Side-chain swaps in a nanobody against a bacterial globin

The target is a globin domain-containing protein from bacteria. Its site is a mostly helical surface with a few loop residues, and the binder is a nanobody, a single antibody domain.

Target sequence: MSPDTTTHVQTSWEKIKPISEQAAQLFYGRLFEVYPEVRPMFKGDMKAQGRMLMAILSNAVDSLNKLEAIVQPVKNMGARHAGYGVNPGDYDKVAAALLWTLGQGLGDDFTPEVKAAWVEVYTLLADTMQAGAAEQAV

Starting nanobody sequence: QWQLVESGGGLVQAGGSLRLSCTASGFTISKSNMGWYRQTAGNEREWVAFILVGGITLYADSVKGRFTISRDNAKNTVYLQMNSLKPEDTAVYYCAAREYIRLGEEHWGQGTPVTVSS

This is the structural model for those sequences.
């Protein structure tokens, strides 16, 4: 992970953190509006799931300098999602909703460079989750 | 330096309406994620409405369909139109600006009390 990528993600996250509850609501609203087929995968209290999502993202962003510390927790999360019927293409749907949400909260600060940095981080997390899912299948 | 000044609170009968205003000085509201929160005695502040830099508005479930947040960039002011008010909407209402560099402590206004009588 390059220093520029880390800086872009961590700096932009500081603007999202104060509105994390609102960002979670916006993210799920966008995700379910554009990709209603994923809604059955999300059961229970959406406020609690939103707090969990933001905590996971905050931890991942804070750990960009020491990614090895989160590899196994992220793999375990991927294995659990495979049990829910999550397909590889579903990670792309999540990416689209997440990037759109970041744009709404960042405005002009969501530059092409910041967006590319978030794509890089999300891709790493998604690949790691899918590696965890593949390990369970064998 | 910058500040937020809320106004428009008061006493109103259930079913009535109020419009709260929050005027900012020292910064431009169009570059901030702006929100309204409310607080009842003995409880933590809870958010009720937000307008994001990108223009998207968000509402807590308890007020959705009854409250509308808006902004007037020329007046550097955010509004909360509160319709169909209920006694449970009684609270002190606070405006907040959520810029990504701003810390803490309190980029809250002093609050404007709203009382909804049954």
């Amino acid at each position: 992970m390059s220093p520029d990528t880390t800086t872009h993600v961590q700096t932009s996250w500081e603007k999202i953190k104060p509105i994390s509850e609102q960002a979670a609501q916006l993210f799920y609203g966008r995700l379910f509006e554009v990709y209603p087929e994923v809604r059955p995968m999300f059961k229970g209290d959406m406020k609690a799931q939103g707090r969990m999502l933001m905590a996971i993202l905050s931890n991942a962003v804070d750990s960009l300098n020491k990614l090895e510390a989160i590899v196994q927790p992220v793999k375990n999360m991927g294995a659990r999602h495979a049990g829910y019927g999550v397909n590889p293409g579903d990670y792309d749907k999540v990416a689209a909703a997440l990037l759109w949400t970041l744009g709404q909260g960042l405005g002009d600060d969501f530059t092409p460079e910041v967006k590319a940095a978030w794509v890089e981080v999300y891709t790493l997390l998604a690949d790691t989750m899918q590696a965890g899912a593949a390990e369970q299948a064998v | 330096q910058w500040q937020l000044v809320e106004s428009g609170g008061g006493l109103v009968q259930a079913g009535g309406s109020l419009r709260l205003s929050c005027t900012a000085s020292g910064f431009t509201i169009s570059k901030s994620n702006m929100g309204w929160y409310r607080q009842t005695a003995g409880n933590e502040r809870e958010w009720v409405a937000f307008i994001l830099v990108g223009g998207i508005t968000l509402y807590a479930d308890s007020v959705k369909g009854r409250f509308t947040i808006s902004r007037d960039n020329a007046k550097n002011t955010v509004y909360l139109q509160m319709n169909s008010l209920k006694p449970e909407d009684t609270a002190v209402y606070y405006c907040a600006a959520r810029e990504y560099i701003r810390l803490g402590e309190e980029h809250w206004g002093q609050g404007t009390p709203v009382t909804v009588s049954s």

Every structure and binding effect described here is computed, and none is measured. Residues are numbered sequentially along each chain, not by an antibody scheme. Each mutant is made from, and compared with, the best design so far, called the template.

1. Q: What does G54T+R98S do to the starting nanobody? A: Predicted affinity falls. In the template, Gly54 in CDR2 forms a backbone-to-backbone hydrogen bond with target Gln104, and Arg98 in CDR3 rests against target Pro18 and Ile19. The mutant cannot be placed reliably on the target, and this pair alone does not show which swap is responsible.

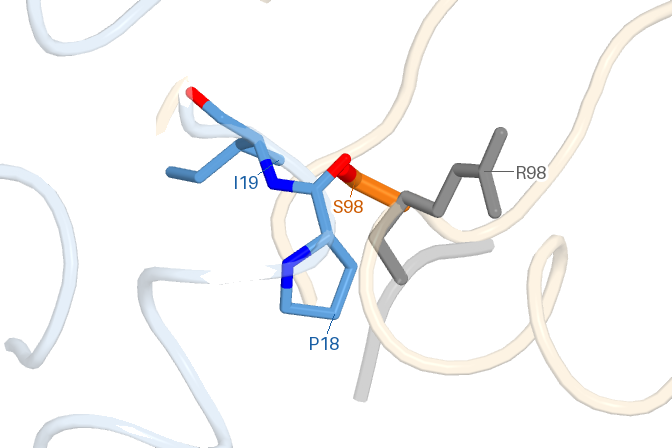
R98S is overlaid on the template's pose, with the old side chain gray, the new one orange, and target Pro18 and Ile19 blue. Each close-up shows one of several predicted models, with close polar atoms joined by dashes; the text counts only contacts that most of the models share.

2. Q: What happens with R98S alone? A: Predicted affinity stays about the same, and the template is kept. Serine is much shorter than the arginine lying against target Pro18 and Ile19, so that contact seems to add little here, although the serine's placement is uncertain.

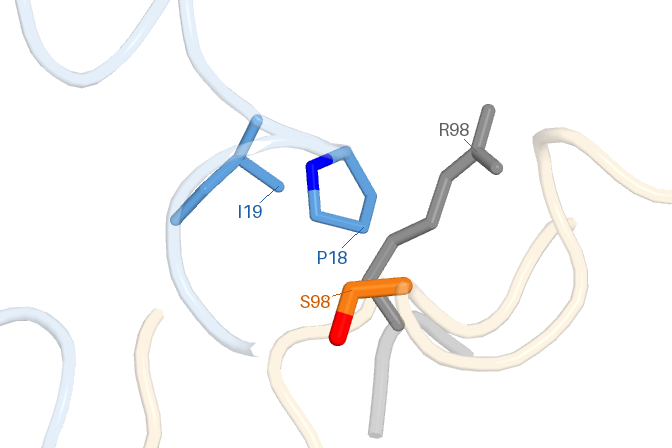
R98S is shown with target Pro18 and Ile19.

3. Q: How does L52G in CDR2 fare? A: The modelled interaction gets weaker. Leu52 leans on target Gln104, and glycine has no side chain to take its place. Lost packing or a floppier loop could explain the result, but there is no dependable pose to check.

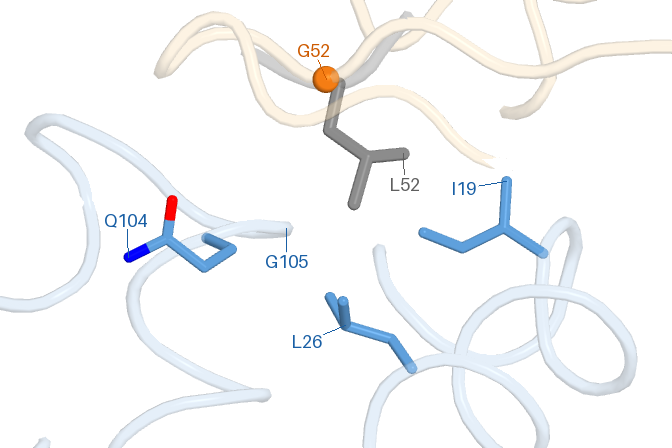
L52G is overlaid on the template's pose near target Ile19, Leu26, Gln104 and Gly105.

4. Q: What follows from Y100I in CDR3? A: Predicted affinity decreases. Tyr100 lies against target Lys15, while the isoleucine's contacts are unresolved. A flat ring may cover lysine's long chain better than a short, branched group can.

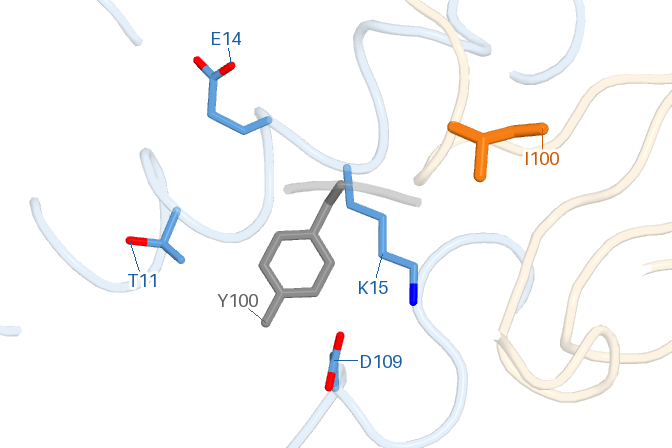
Y100I is overlaid on the template's pose near target Glu14 and Lys15.

5. Q: Both positions stay aromatic in Y59F+Y100W, so what results? A: Predicted affinity falls. Tyr59 in CDR2 hydrogen-bonds to target Gln25 through its backbone, which phenylalanine retains, while tryptophan brings a larger ring to the position beside target Lys15. That bulk may fit poorly, but the pose is uncertain and neither swap is isolated.

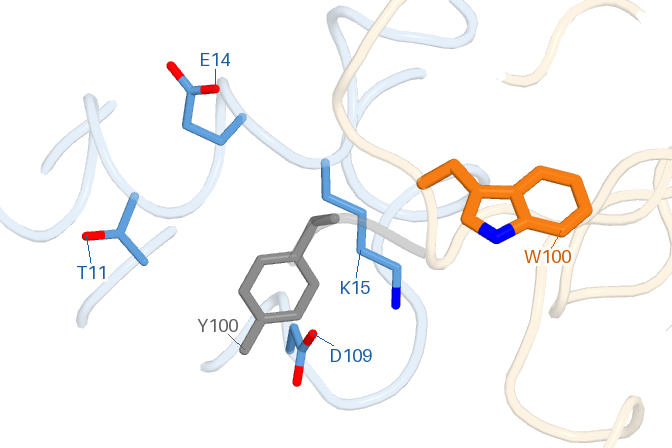
Y100W is overlaid on the template's pose near target Thr11, Glu14, Lys15 and Asp109.

6. Q: What is the effect of Y100R? A: The modelled interaction weakens. A positive side chain replaces the ring that meets target Lys15, itself positive, so repulsion is plausible, though no reliable pose confirms it. Together with the isoleucine result, this suggests that tyrosine's shape and neutrality suit the spot.

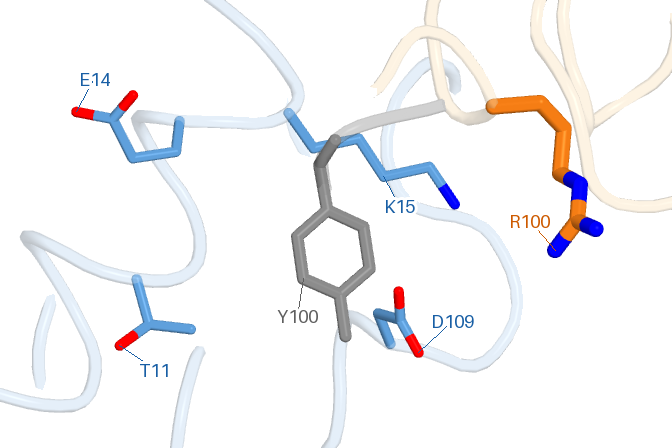
Y100R is overlaid on the template's pose near target Glu14, Lys15 and Asp109.

7. Q: How does N33S in CDR1 compare with the template? A: Predicted affinity decreases. Asn33 touches target Ile19 and hydrogen-bonds to the backbone of target Gly105. Serine's contacts are unknown, but it may be too short to make that bond.

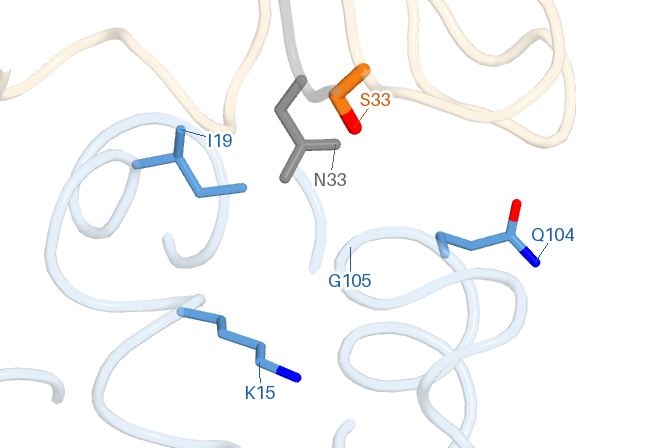
N33S is shown with target Lys15, Ile19, Gln104 and Gly105.

8. Q: What does F50T in CDR2 do? A: The modelled interaction gets weaker. Phe50 sits against target Ile19 and Gln22. Threonine is smaller and more polar, so it probably covers this patch less well, though its position is uncertain.

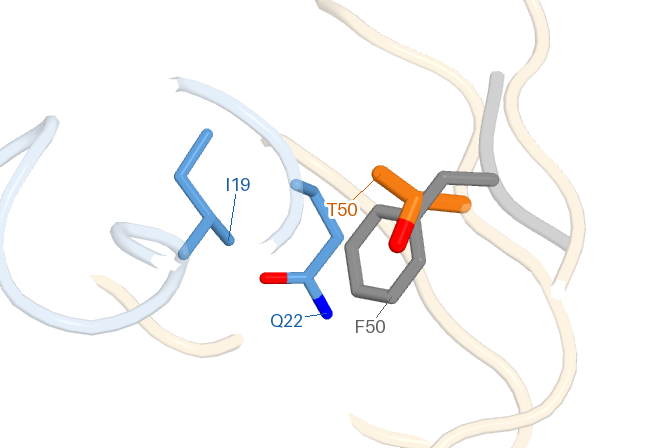
F50T is shown with target Ile19 and Gln22.

9. Q: What comes of F50L+R98S? A: Predicted affinity rises sharply, and this mutant becomes the template. Leu50 keeps phenylalanine's contacts with target Ile19 and Gln22, while Ser98 only grazes target Pro18 and Ile19, where arginine had packed. Mutant 2 differs from this one only at position 50, so the gain traces to leucine, at least alongside Ser98. Its partners are unchanged, which suggests a better fit of shape.

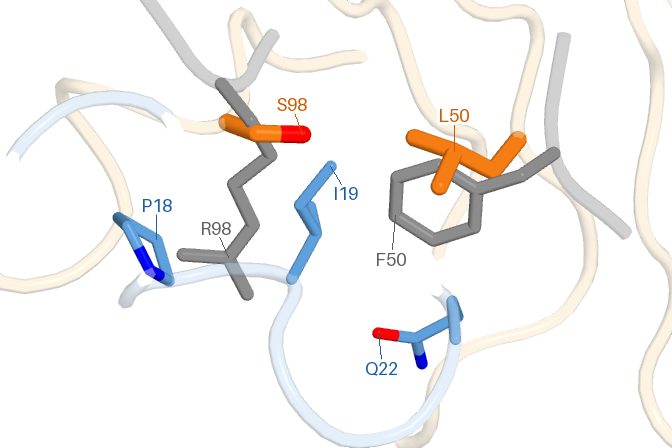
F50L+R98S is shown with target Pro18, Ile19 and Gln22.

10. Q: How does the new template respond to L50Y? A: The modelled interaction gets much weaker, and no trustworthy pose emerges. A ring again replaces the leucine that meets target Ile19 and Gln22. With phenylalanine and threonine also behind leucine, the patch appears to prefer a medium-sized aliphatic side chain.

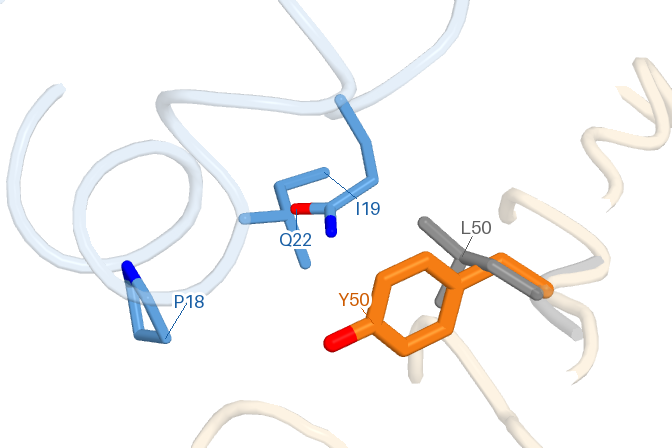
L50Y is shown with target Pro18, Ile19 and Gln22.

11. Q: What happens with S98Y? A: Predicted affinity falls steeply. Ser98 makes only glancing contact with target Pro18 and Ile19, but that need not mean there is room for a ring. Rigid tyrosine may crowd a space that flexible arginine could adapt to, though its contacts are unresolved.

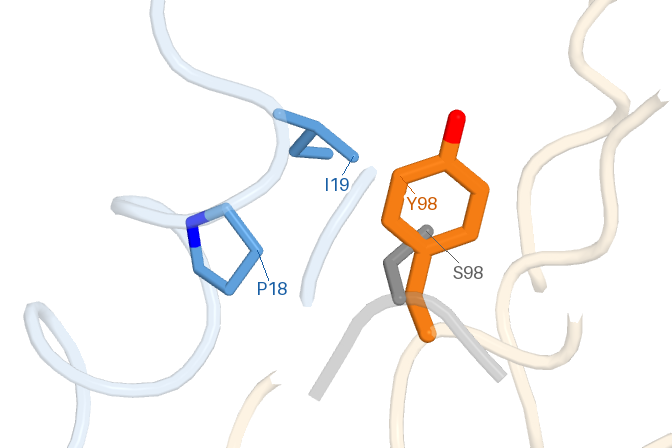
S98Y is shown with target Pro18 and Ile19.

12. Q: What is the result of V53L+S98R? A: Predicted affinity decreases greatly. In this template, Val53 in CDR2 rests on target Leu106 and Gly107, and Ser98 brushes target Pro18 and Ile19. Both swaps add bulk and could cause crowding, but the pose is unreliable and their effects cannot be separated.

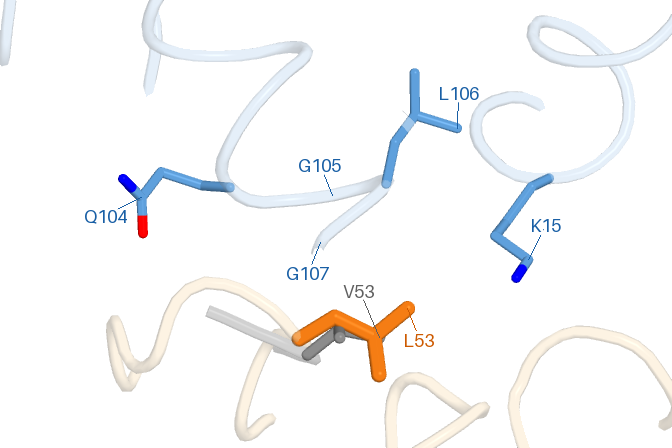
V53L is shown with target Gln104, Gly105, Leu106 and Gly107.

13. Q: How does N33S+L58Y fare? A: The modelled interaction becomes far weaker. Asn33 hydrogen-bonds to the backbone of target Gly105, and Leu58 in CDR2 touches target Gln22; neither replacement can be placed with confidence. N33S is already unfavorable in mutant 7, so tyrosine's share of the loss is unknown.

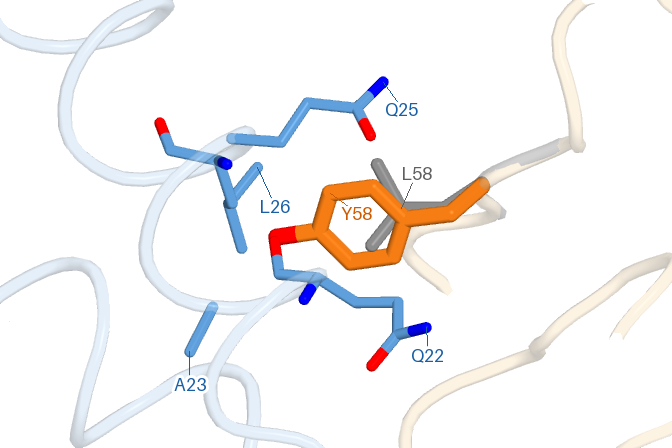
L58Y is overlaid on the template's pose near target Gln22, Ala23, Gln25 and Leu26.

14. Q: What does K31D+S98N do? A: Predicted affinity falls a long way. Lys31 in CDR1 hydrogen-bonds to target Lys15 through its backbone, which aspartate could also do, and Ser98 hardly meets target Pro18 and Ile19. These contacts do not explain the loss, and the new ones are uncertain. The charge reversal, the larger residue at 98, or both may matter.

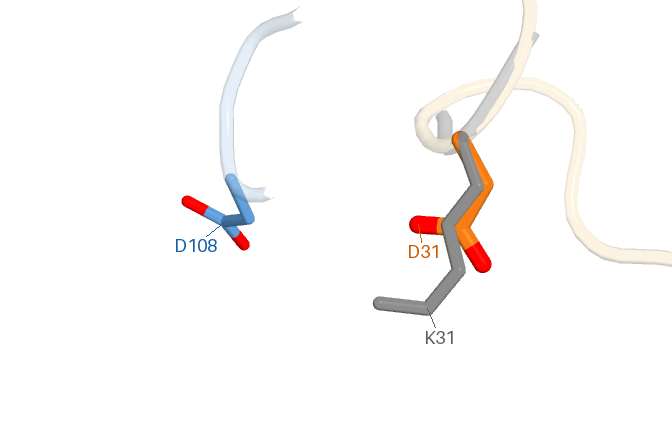
K31D is shown with target Asp108.

15. Q: What is the effect of G54T on this template? A: The modelled interaction gets stronger, and the swap is carried forward. Glycine offered only a backbone hydrogen bond to target Gln104, whereas Thr54 bonds to both its backbone and its side chain and also nestles against it. This apparently outweighs the lost contacts of Val53 with target Gly107 and Ile56 with target Leu26. Mutant 1 has the same swap with Phe50 still present, so threonine's value seems to depend on its surroundings.

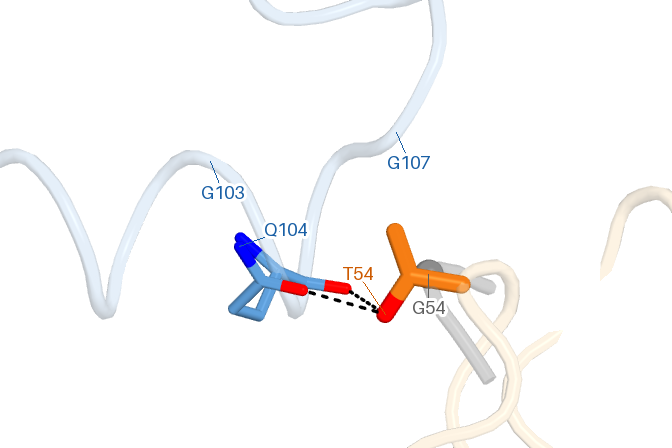
G54T is shown with target Gly103, Gln104 and Gly107.

16. Q: What follows from I101T in CDR3? A: Predicted affinity increases, making this mutant the template. Ile101 presses against target Pro18, while Thr101 scarcely reaches it. Reduced contact does not explain a gain; perhaps a smaller, more polar residue lets the loop settle more comfortably.

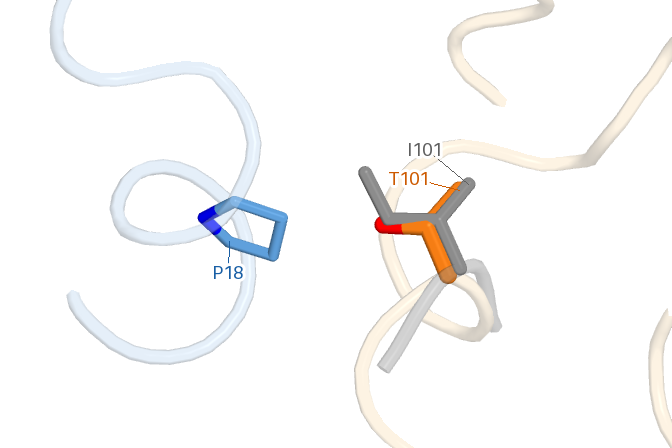
I101T is shown with target Pro18.

17. Q: What happens with the neighboring swap R102I? A: Predicted affinity decreases sharply. Arg102 lies against target Pro18 and close to the like charge of target Lys17. Isoleucine would remove that repulsion, so arginine's reach or polarity presumably matters more, though the mutant has no dependable pose.

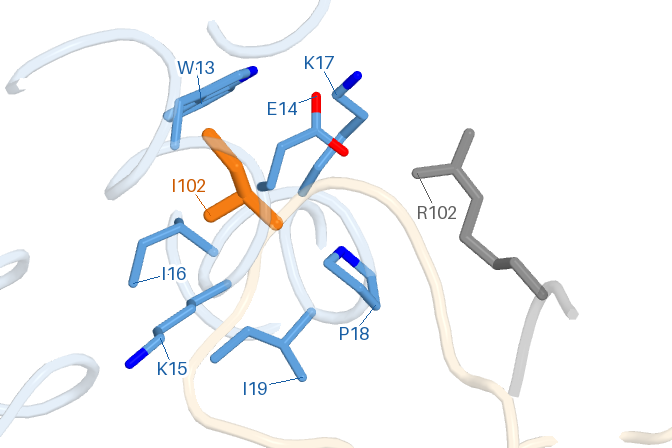
R102I is overlaid on the template's pose near target Lys17, Pro18 and Ile19.

18. Q: How does V53H fare? A: The modelled interaction gets much weaker. Val53 now only skims target residues Gln104 to Gly107, whereas His53 hydrogen-bonds to the backbones of Gln104 and Gly107 and rests on the latter. However, Thr54 loses its bond to the target's Gln104 backbone, and Leu58 loses contact with target Leu26. The new bonds seem to cost more elsewhere than they supply.

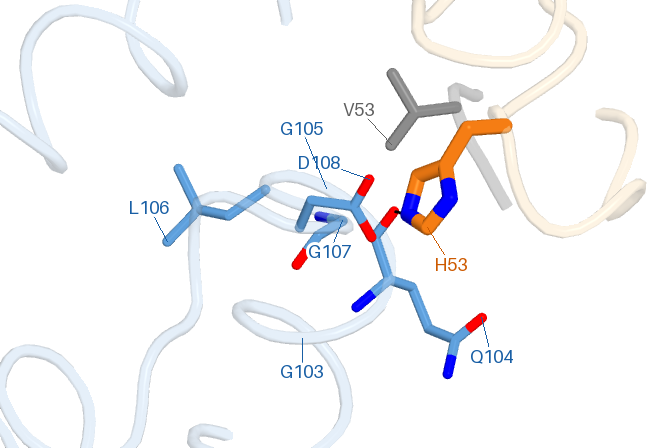
V53H is shown with target residues Gly103 to Asp108.

The best design overall is mutant 16, which carries F50L+G54T+R98S+I101T. Its predicted affinity is far above that of the start, and its interface is modelled with confidence.

Final nanobody sequence: QWQLVESGGGLVQAGGSLRLSCTASGFTISKSNMGWYRQTAGNEREWVALILVTGITLYADSVKGRFTISRDNAKNTVYLQMNSLKPEDTAVYYCAASEYTRLGEEHWGQGTPVTVSS

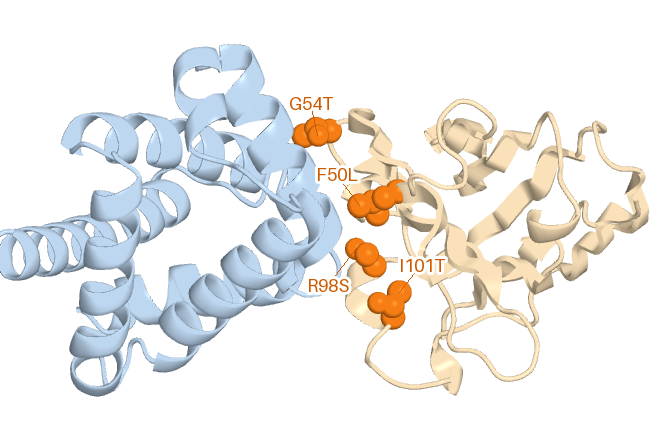
The whole final complex shows the target in pale blue and the nanobody in pale orange, with side chains that differ from the start as orange spheres.

What does this target want from a binder? The predictions favor an interface centered on CDR2, with a medium-sized aliphatic side chain, leucine, at position 50 against target Ile19 and Gln22. With that in place, they favor the small hydrogen-bonding threonine at 54, which joins Leu52 and Ile56 around target Gln104. In the final model, Ile56 also meets target Leu26 and Trp100, and Leu58 covers target Gln22, Gln25 and Leu26. In the framework, Trp47 touches target Gln22 and Asp61 forms a salt bridge with target Lys47, although no swap tests binder positions 47, 56 or 61.

In the other loops, the predictions favor asparagine at 33 to reach the backbone of target Gly105, tyrosine at 100, threonine at 101 and arginine at 102 beside target Pro18, while a small serine suffices at 98. They disfavor rings or threonine at 50, glycine at 52, histidine at 53 and tyrosine at 98, as well as serine at 33, isoleucine or arginine at 100, and isoleucine at 102. Overall, they favor side chains that fit the existing interface over those that simply add bulk or contacts.